# Side-chain and backbone recognition in a minibinder against a soybean protein

The target, an endonuclease/exonuclease/phosphatase domain-containing protein from Glycine subgen. Soja, poses a mixed chemical problem. Its site consists largely of β-strands, whose backbone groups need hydrogen-bond partners, with a helical surface alongside. A binder must satisfy that backbone while accommodating nonpolar side chains interspersed with charged ones.

Target sequence, possibly a single domain of the protein: MKVMTYNVRGLGGRVKCGYLKNLMAKEEVEMLCIQETKLELIDRALCQRIRGENDVEWFVSLTINRGRGLLCLWNKEDFSLQNSFHGQGFLAIKGIWKKKGIVITMVNVYSLRDID

Starting minibinder, 64 residues: MNEDDPNVVRLRLLLVIDELDPLTYGIDVRARVLPGGIHVYDIDVRPLNPAERAERRRRLRRRQ

Co-folded model of the target and the binder:
């Protein structure tokens, strides 16, 4: 599975979404994990703009008064979501990595200090 | 000590691969850093060969 992580420091404007779309296509990214979206609403239109495909799925942790936004997005062909959870500074998705047929849990974390 | 579990891979995020026998299967990660602090990880799961299994057993003991 090819995973891209990016602290975007605000996911606004078409320029950044276009850059991500082109980069994900060039790198053949299957899963995108974004930190610091700074958006109160994330919808299908935004996720499609980033992924460039209609079969996009996503899970989001939005900020209400505190914290920062987290987003994971993928294509249905690559990952089948079974469970999702979120809390302060993290979101987690558990599902089937379709290429291998195994269950994985991916945790997008902002509040952890830089691990590297 | 979750960090020493071979089914837990630490990236710019946490990846947990459930129900994977760590003496039968390995997790390979190739990482690239792109401009702007963007990381791309190529993650694969494959069977260990006998030499790799022996090395994995030794590494698990050495870590604690």

All structures, and all verdicts on whether a mutation helps, harms or leaves binding alone, are computed rather than measured.

At the start, binder strand 2 pairs with the target strand that carries Val103, Thr105 and Val107, while binder strand 4 pairs with the one carrying target Met1, Val3 and Thr5. Each step introduces mutations into the working design, meaning the best binder so far.

## Step 1: R10Y and R12K

With R10Y and R12K, predicted binding is essentially unchanged. Binder Arg10, in strand 1, only grazes target Ile115, and tyrosine finds no lasting partner. In the following loop, binder Lys12 rests against target Thr5, which the arginine only brushes. Neither arginine appears to contribute much, and the working design stays as it is.

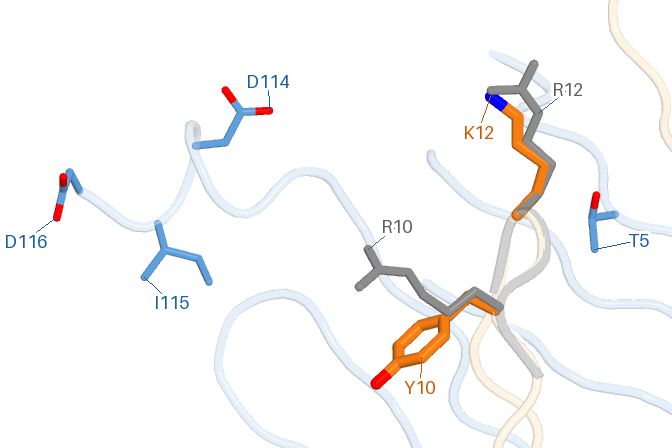
R10Y and R12K are shown with target Thr5, Asp114, Ile115 and Asp116, with old side chains in gray, new ones in orange and target residues in blue. Here and below, any dashes link polar atoms that lie close in one sampled model; a bond that most other predictions lack is treated as absent in the text.

## Step 2: G37F, I38L, Y41F and I43P

The calculation strongly disfavors G37F, I38L, Y41F and I43P, and cannot place this variant reliably. All four lie in strand 4, where binder Ile38 sits among target Met4, Tyr6, Tyr19 and Leu23, and binder Tyr41 and Ile43 form backbone hydrogen bonds with target Val3 and Met1. Proline lacks an amide hydrogen and could disrupt this pairing, although its effect is not isolated. The set is discarded.

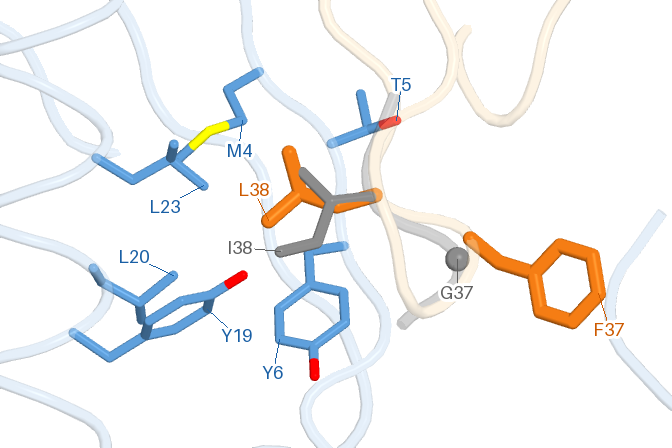
I38L and G37F are shown with target Met4, Thr5, Tyr6, Tyr19, Leu20 and Leu23.

## Step 3: R12K, L13Y, L14A and I17Y

R12K, L13Y, L14A and I17Y together improve predicted binding. The binder shifts, and its loop residue 13 leaves target Thr5, Cys33 and Met106 to lie against Asn7, Gln35 and Tyr110, adding a backbone hydrogen bond to target Val109. A tyrosine ring plausibly suits these flat amide and aromatic groups. Binder Lys12 gains a backbone hydrogen bond to target Thr5.

Strand 2 also changes register: target Val107 now pairs with binder Leu15 instead of residue 14, and target Thr105 with binder Tyr17 instead of Val16. Binder Ala14 makes only glancing contacts, and binder Asp18 loses its salt bridge to target Lys94. No single mutation can be credited, and all four enter the working design.

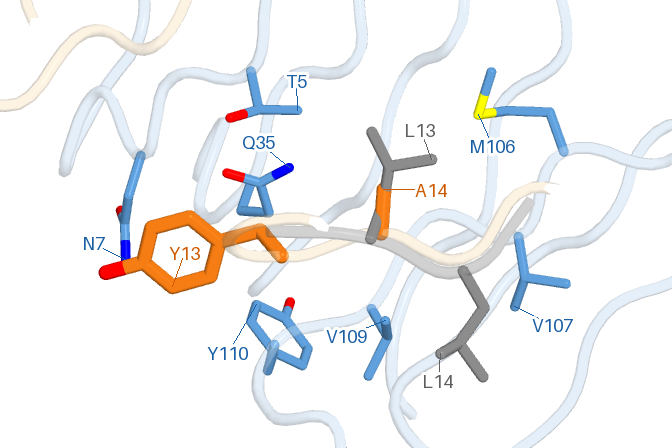
L13Y and L14A are shown with target Thr5, Asn7, Gln35, Met106, Val107, Val109 and Tyr110.

## Step 4: E3I, K12M, D42T and D44E

For E3I, K12M, D42T and D44E, the predicted effect is negative. Binder Ile3 hardly reaches the target, and Met12 keeps the backbone bond to target Thr5. The losses cluster in strand 4: Thr42 loosens against target Lys2, Glu44 lacks the aspartate's salt bridge to target Lys100, and binder Val45 releases target Trp97 and Lys100. Fraying of this strand end may explain the result. None is kept.

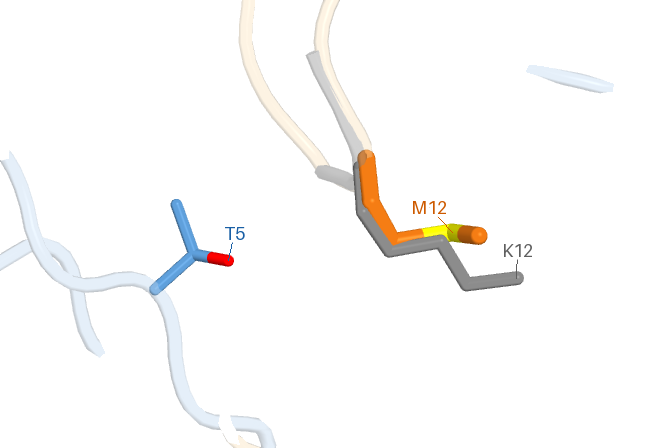
K12M is shown with target Thr5.

## Step 5: L11Q, R32Y, P35H and I38M

A variant with L11Q, R32Y, P35H and I38M is less likely to bind, by the model. In strand 3, Tyr32 trades a salt bridge with target Glu27 for a hydrogen bond and packing, and His35 hydrogen-bonds to target Tyr19. Binder Met38 retains the isoleucine's neighbors. However, binder Gln11 has no steady partner, Lys12 loses its bond to target Thr5, and Tyr13 parts from target Asn7 and Tyr110. These loop losses may outweigh the new bonds, and the variant is dropped.

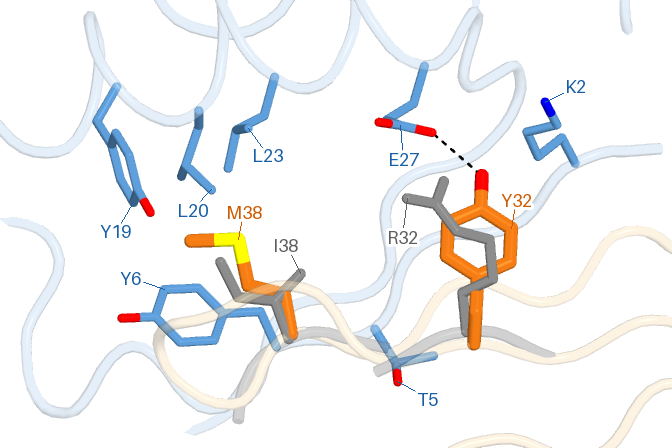
I38M and R32Y are shown with target residues including Lys2, Tyr6, Tyr19, Leu23 and Glu27.

## Step 6: L11V and V40I

L11V and V40I reduce predicted binding. Binder Val11 loses the leucine's faint contact with target Val3 and Leu112, while binder Ile40 keeps target Lys2 and Met4 and also reaches Glu27. Elsewhere, binder Leu34, Asp42 and Val45 lose contacts with target Glu27, Lys2 and Lys100, respectively. Even conservative mutations seem able to unsettle their surroundings, and neither is retained.

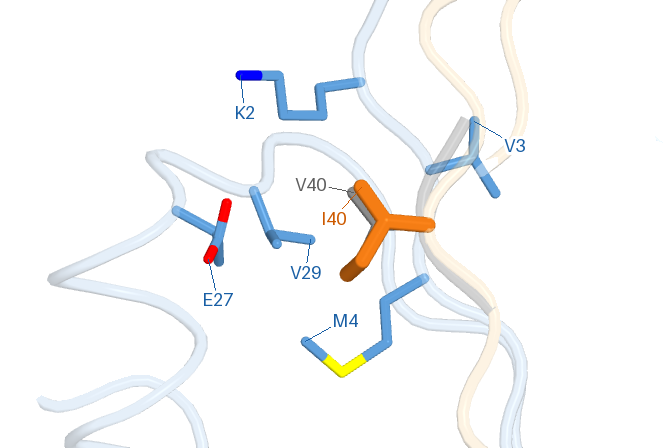
V40I is shown with target Lys2, Val3, Met4, Glu27 and Val29.

## Step 7: V16Q, L20R, I38L and V40K

With V16Q, L20R, I38L and V40K, predicted binding is greatly reduced, and no dependable complex emerges. In the working design, binder Val16, Leu20 and Val40 touch target Met106, Ile102 and Met4, respectively. Burying polar or charged groups against these nonpolar partners is probably costly. Leucine may also fit the hollow around binder Ile38 poorly, but the causes cannot be separated. The set is rejected.

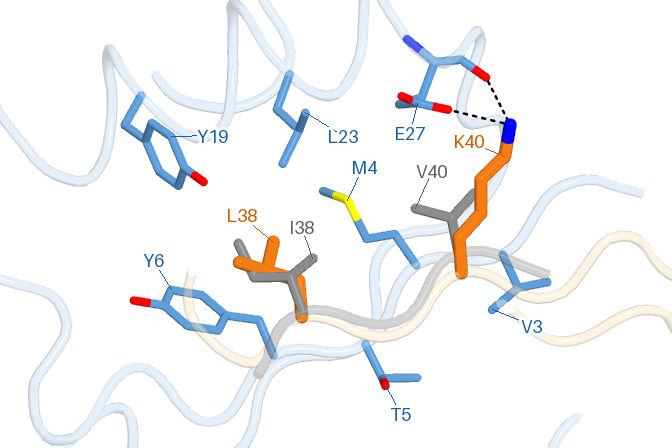
I38L and V40K are shown with target residues including Met4, Tyr6, Tyr19, Leu23 and Glu27.

## Step 8: D18F and G36D

The pair D18F and G36D is favored by the calculation. In strand 2, Asp18 only skims target Val103 and Ile104, whereas Phe18 settles against target Trp97 and Ile104, a surface that should suit a ring better than a carboxylate. In a binder loop, Asp36 meets target Tyr6 more fully than glycine does. Binder Glu19 also gains a backbone bond to target Val103, although some packing elsewhere on strands 2 and 4 is lost. Both mutations join the working design, with their separate contributions unresolved.

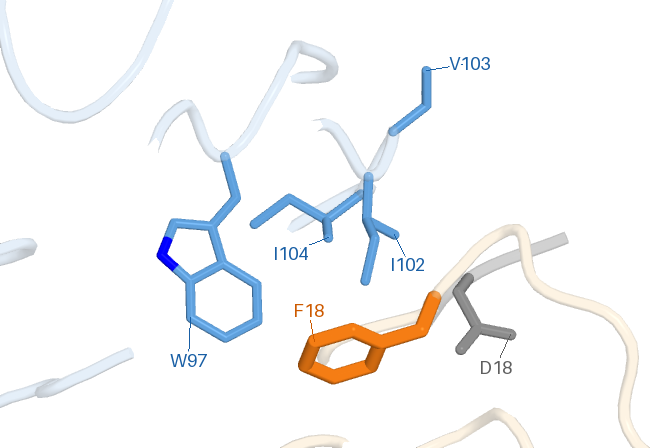
D18F is shown with target Trp97, Ile102, Val103 and Ile104.

## Step 9: Y13E, R32M, D42L and D44E

Y13E, R32M, D42L and D44E have a strongly negative predicted effect. The binder docks differently, and Glu13 keeps none of the tyrosine's contacts. Binder Met32 touches target Leu23 in place of the arginine's salt bridge to Glu27, binder Leu42 moves to target Met4 and Glu27, and binder Glu44 meets target Lys2. Removing both the ring and the charge pair may undermine the earlier arrangement. Nothing is carried forward.

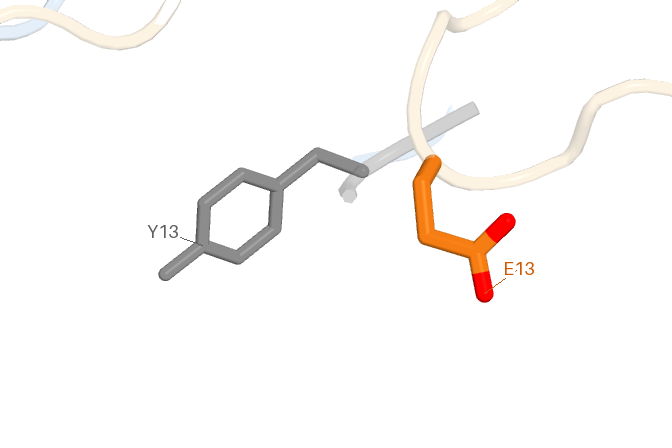
Y13E is shown with the old binder laid onto the new pose, with no target residue near enough to draw.

## Step 10: Y13E and V16F

By the model, Y13E and V16F make the design less likely to bind. Binder Glu13 keeps the backbone bond to target Val109 and contact with Gln35, but loses target Asn7 and Tyr110. Binder Phe16 retains target Ile104 and Met106 and adds Val3. The missing ring at position 13 is a plausible cause, though the added bulk at 16 cannot be excluded. The pair is set aside.

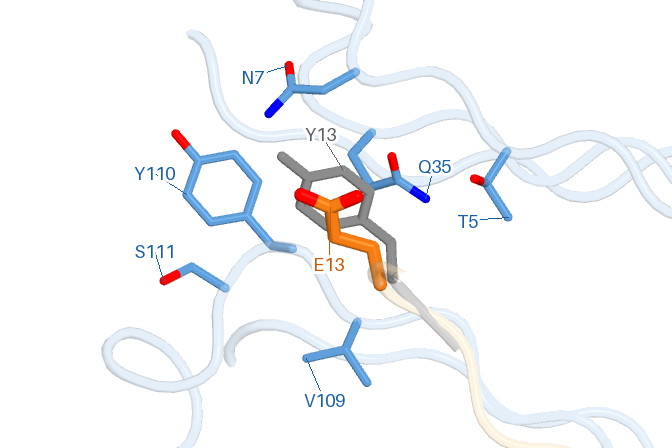
Y13E is shown with target Thr5, Asn7, Gln35, Val109, Tyr110 and Ser111.

## Step 11: L15I and Y41F

L15I and Y41F leave predicted binding about the same. Binder Ile15 and Phe41 preserve the backbone bonds to target Val107 and Val3, and the ring at 41 shifts its packing from target Val3 to Thr5. Strand pairing appears to tolerate these similar side chains. The working design is retained.

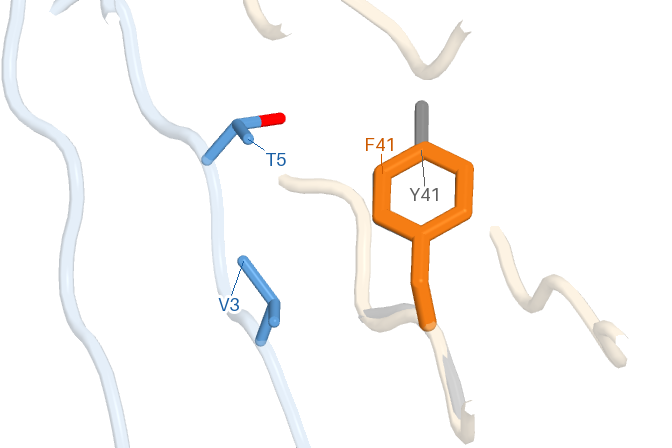
Y41F is shown with target Val3 and Thr5.

## Step 12: Y13F and Y17I

The predicted effect of Y13F and Y17I is neutral. Binder Phe13 still touches target Gln35 and bonds to Val109, while exchanging target Asn7 and Tyr110 for Ser111. Binder Ile17 maintains the pairing with target Thr105. This suggests that position 13 can do without its hydroxyl and position 17 without its ring. Neither mutation is adopted.

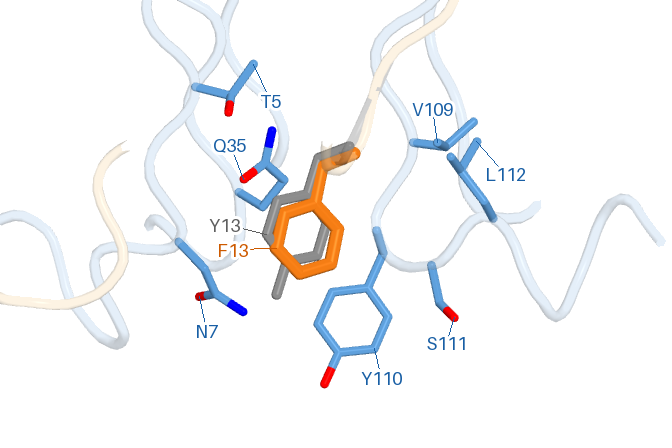
Y13F is shown with target residues including Asn7, Gln35, Val109, Tyr110 and Ser111.

## Step 13: Y13D, V16S, D42F and I43Y

Y13D, V16S, D42F and I43Y are heavily disfavored by the calculation, which leaves the binder's position uncertain. Small polar residues replace the ring at 13 and the valine that covers target Ile104 and Met106, while strand 4 receives bulky rings where it meets target Lys2 and Met1. Lost packing, crowding or both could be responsible. The variant is discarded.

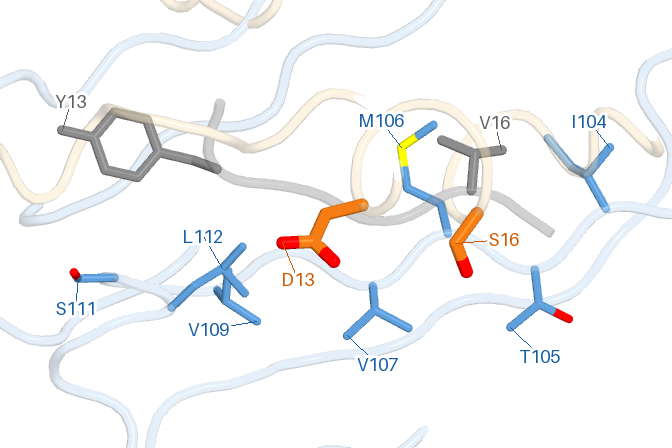
Y13D and V16S are shown with the variant laid onto the earlier design's pose, beside target residues including Ile104, Met106, Val109 and Ser111.

## Step 14: E19R, D36H, I38E and V40F

With E19R, D36H, I38E and V40F, predicted binding is roughly unchanged. Binder Arg19 puts a like charge near target Lys94, where glutamate forms a salt bridge, and binder His36 only brushes target Tyr6. Meanwhile, binder Glu38 occupies the isoleucine's site and hydrogen-bonds to target Tyr19, and binder Phe40 extends beyond target Met4 and Glu27 to Leu23 and Val29. Gains and losses may cancel, and the working design stands.

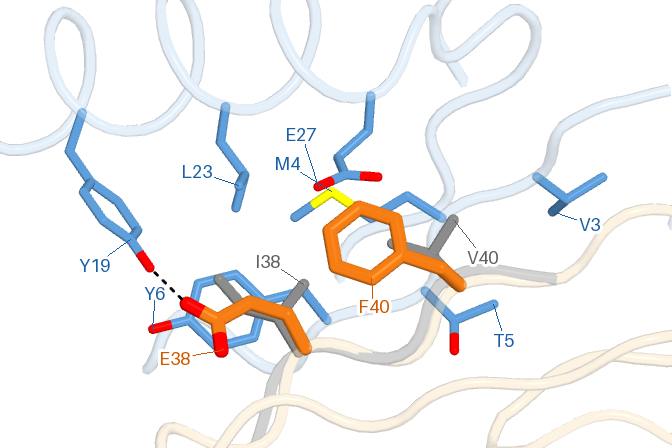
I38E and V40F are shown with target residues including Met4, Tyr6, Tyr19, Leu23 and Glu27.

## Step 15: R10L and H39L

A design carrying R10L and H39L is about as likely to bind, by the model. Binder Leu10 loses a marginal contact with target Leu112, and binder Leu39 keeps the backbone bond to target Thr5. Neither side chain seems central to recognition, and the mutations are not kept.

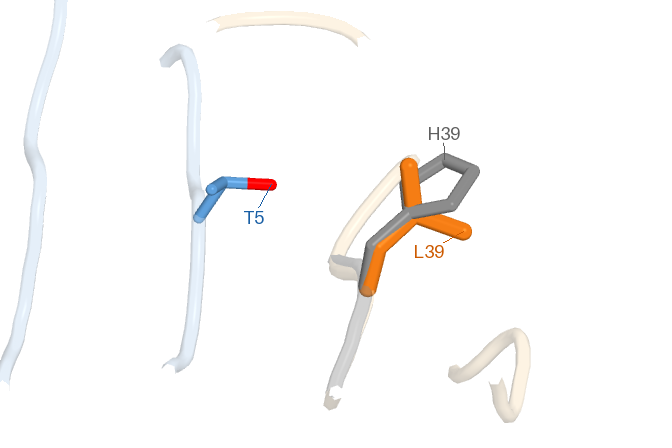
H39L is shown with target Thr5.

## Step 16: V40M and D44W

V40M and D44W are neither favored nor disfavored by the calculation. Binder Met40 adds target Val29 to its contacts with Met4 and Glu27, without evident benefit. Binder Asp44 by now only grazes target Lys100, so little is apparently lost when tryptophan finds no partner. The working design is unaltered.

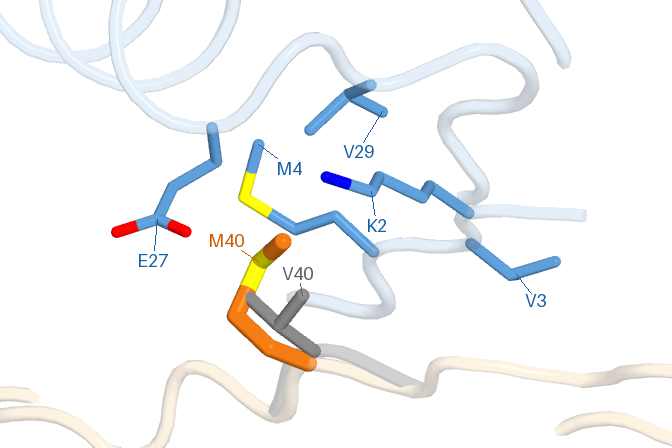
V40M is shown with target Lys2, Val3, Met4, Glu27 and Val29.

## The design with R12K, L13Y, L14A, I17Y, D18F and G36D

The best design combines the mutations of steps 3 and 8. Its predicted binding is greatly improved over the start, and its interface is modelled with confidence.

Final sequence: MNEDDPNVVRLKYALVYFELDPLTYGIDVRARVLPDGIHVYDIDVRPLNPAERAERRRRLRRRQ

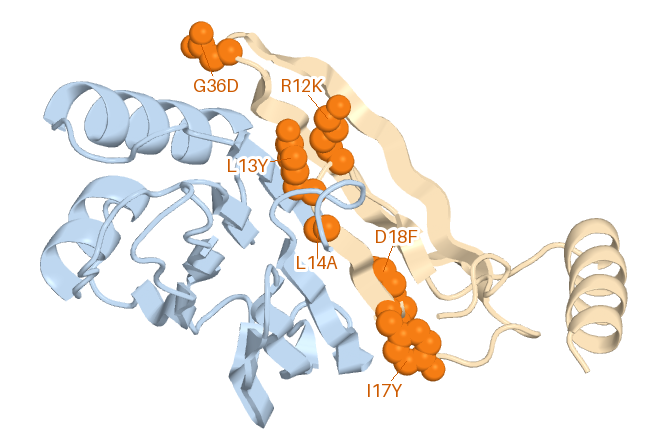
The whole final complex is shown with the target in pale blue, the binder in pale orange and side chains that differ from the start as orange spheres.

## What this target asks of a binder

The predictions favor a binder that pairs with both target strands. Binder residues 13, 15, 17 and 19 bond to the backbone of target Val109, Val107, Thr105 and Val103, and binder residues 39, 41 and 43 to that of target Thr5, Val3 and Met1. Positions 15, 17, 39 and 41 accept the nonpolar alternatives tried in otherwise mild variants.

Among side chains, the favored pattern has tyrosine or phenylalanine at binder position 13 beside target Gln35, valine at 16 against target Ile104 and Met106, and phenylalanine at 18 against target Trp97. Binder Glu19 and Arg32 complement target Lys94 and Glu27, and binder Asp36 rests on target Tyr6. Position 38 lies against target Met4, Tyr6 and Tyr19 as isoleucine, although glutamate is tolerated in one combination. Position 40 accommodates valine, methionine or phenylalanine over target Met4.

The warnings all come from combined mutations and are therefore tentative. The predictions argue against acidic residues at binder position 13, polar residues at 16, positive charges at 20 and 40, leucine at 38, replacement of Arg32 or Asp42, and proline within a paired strand.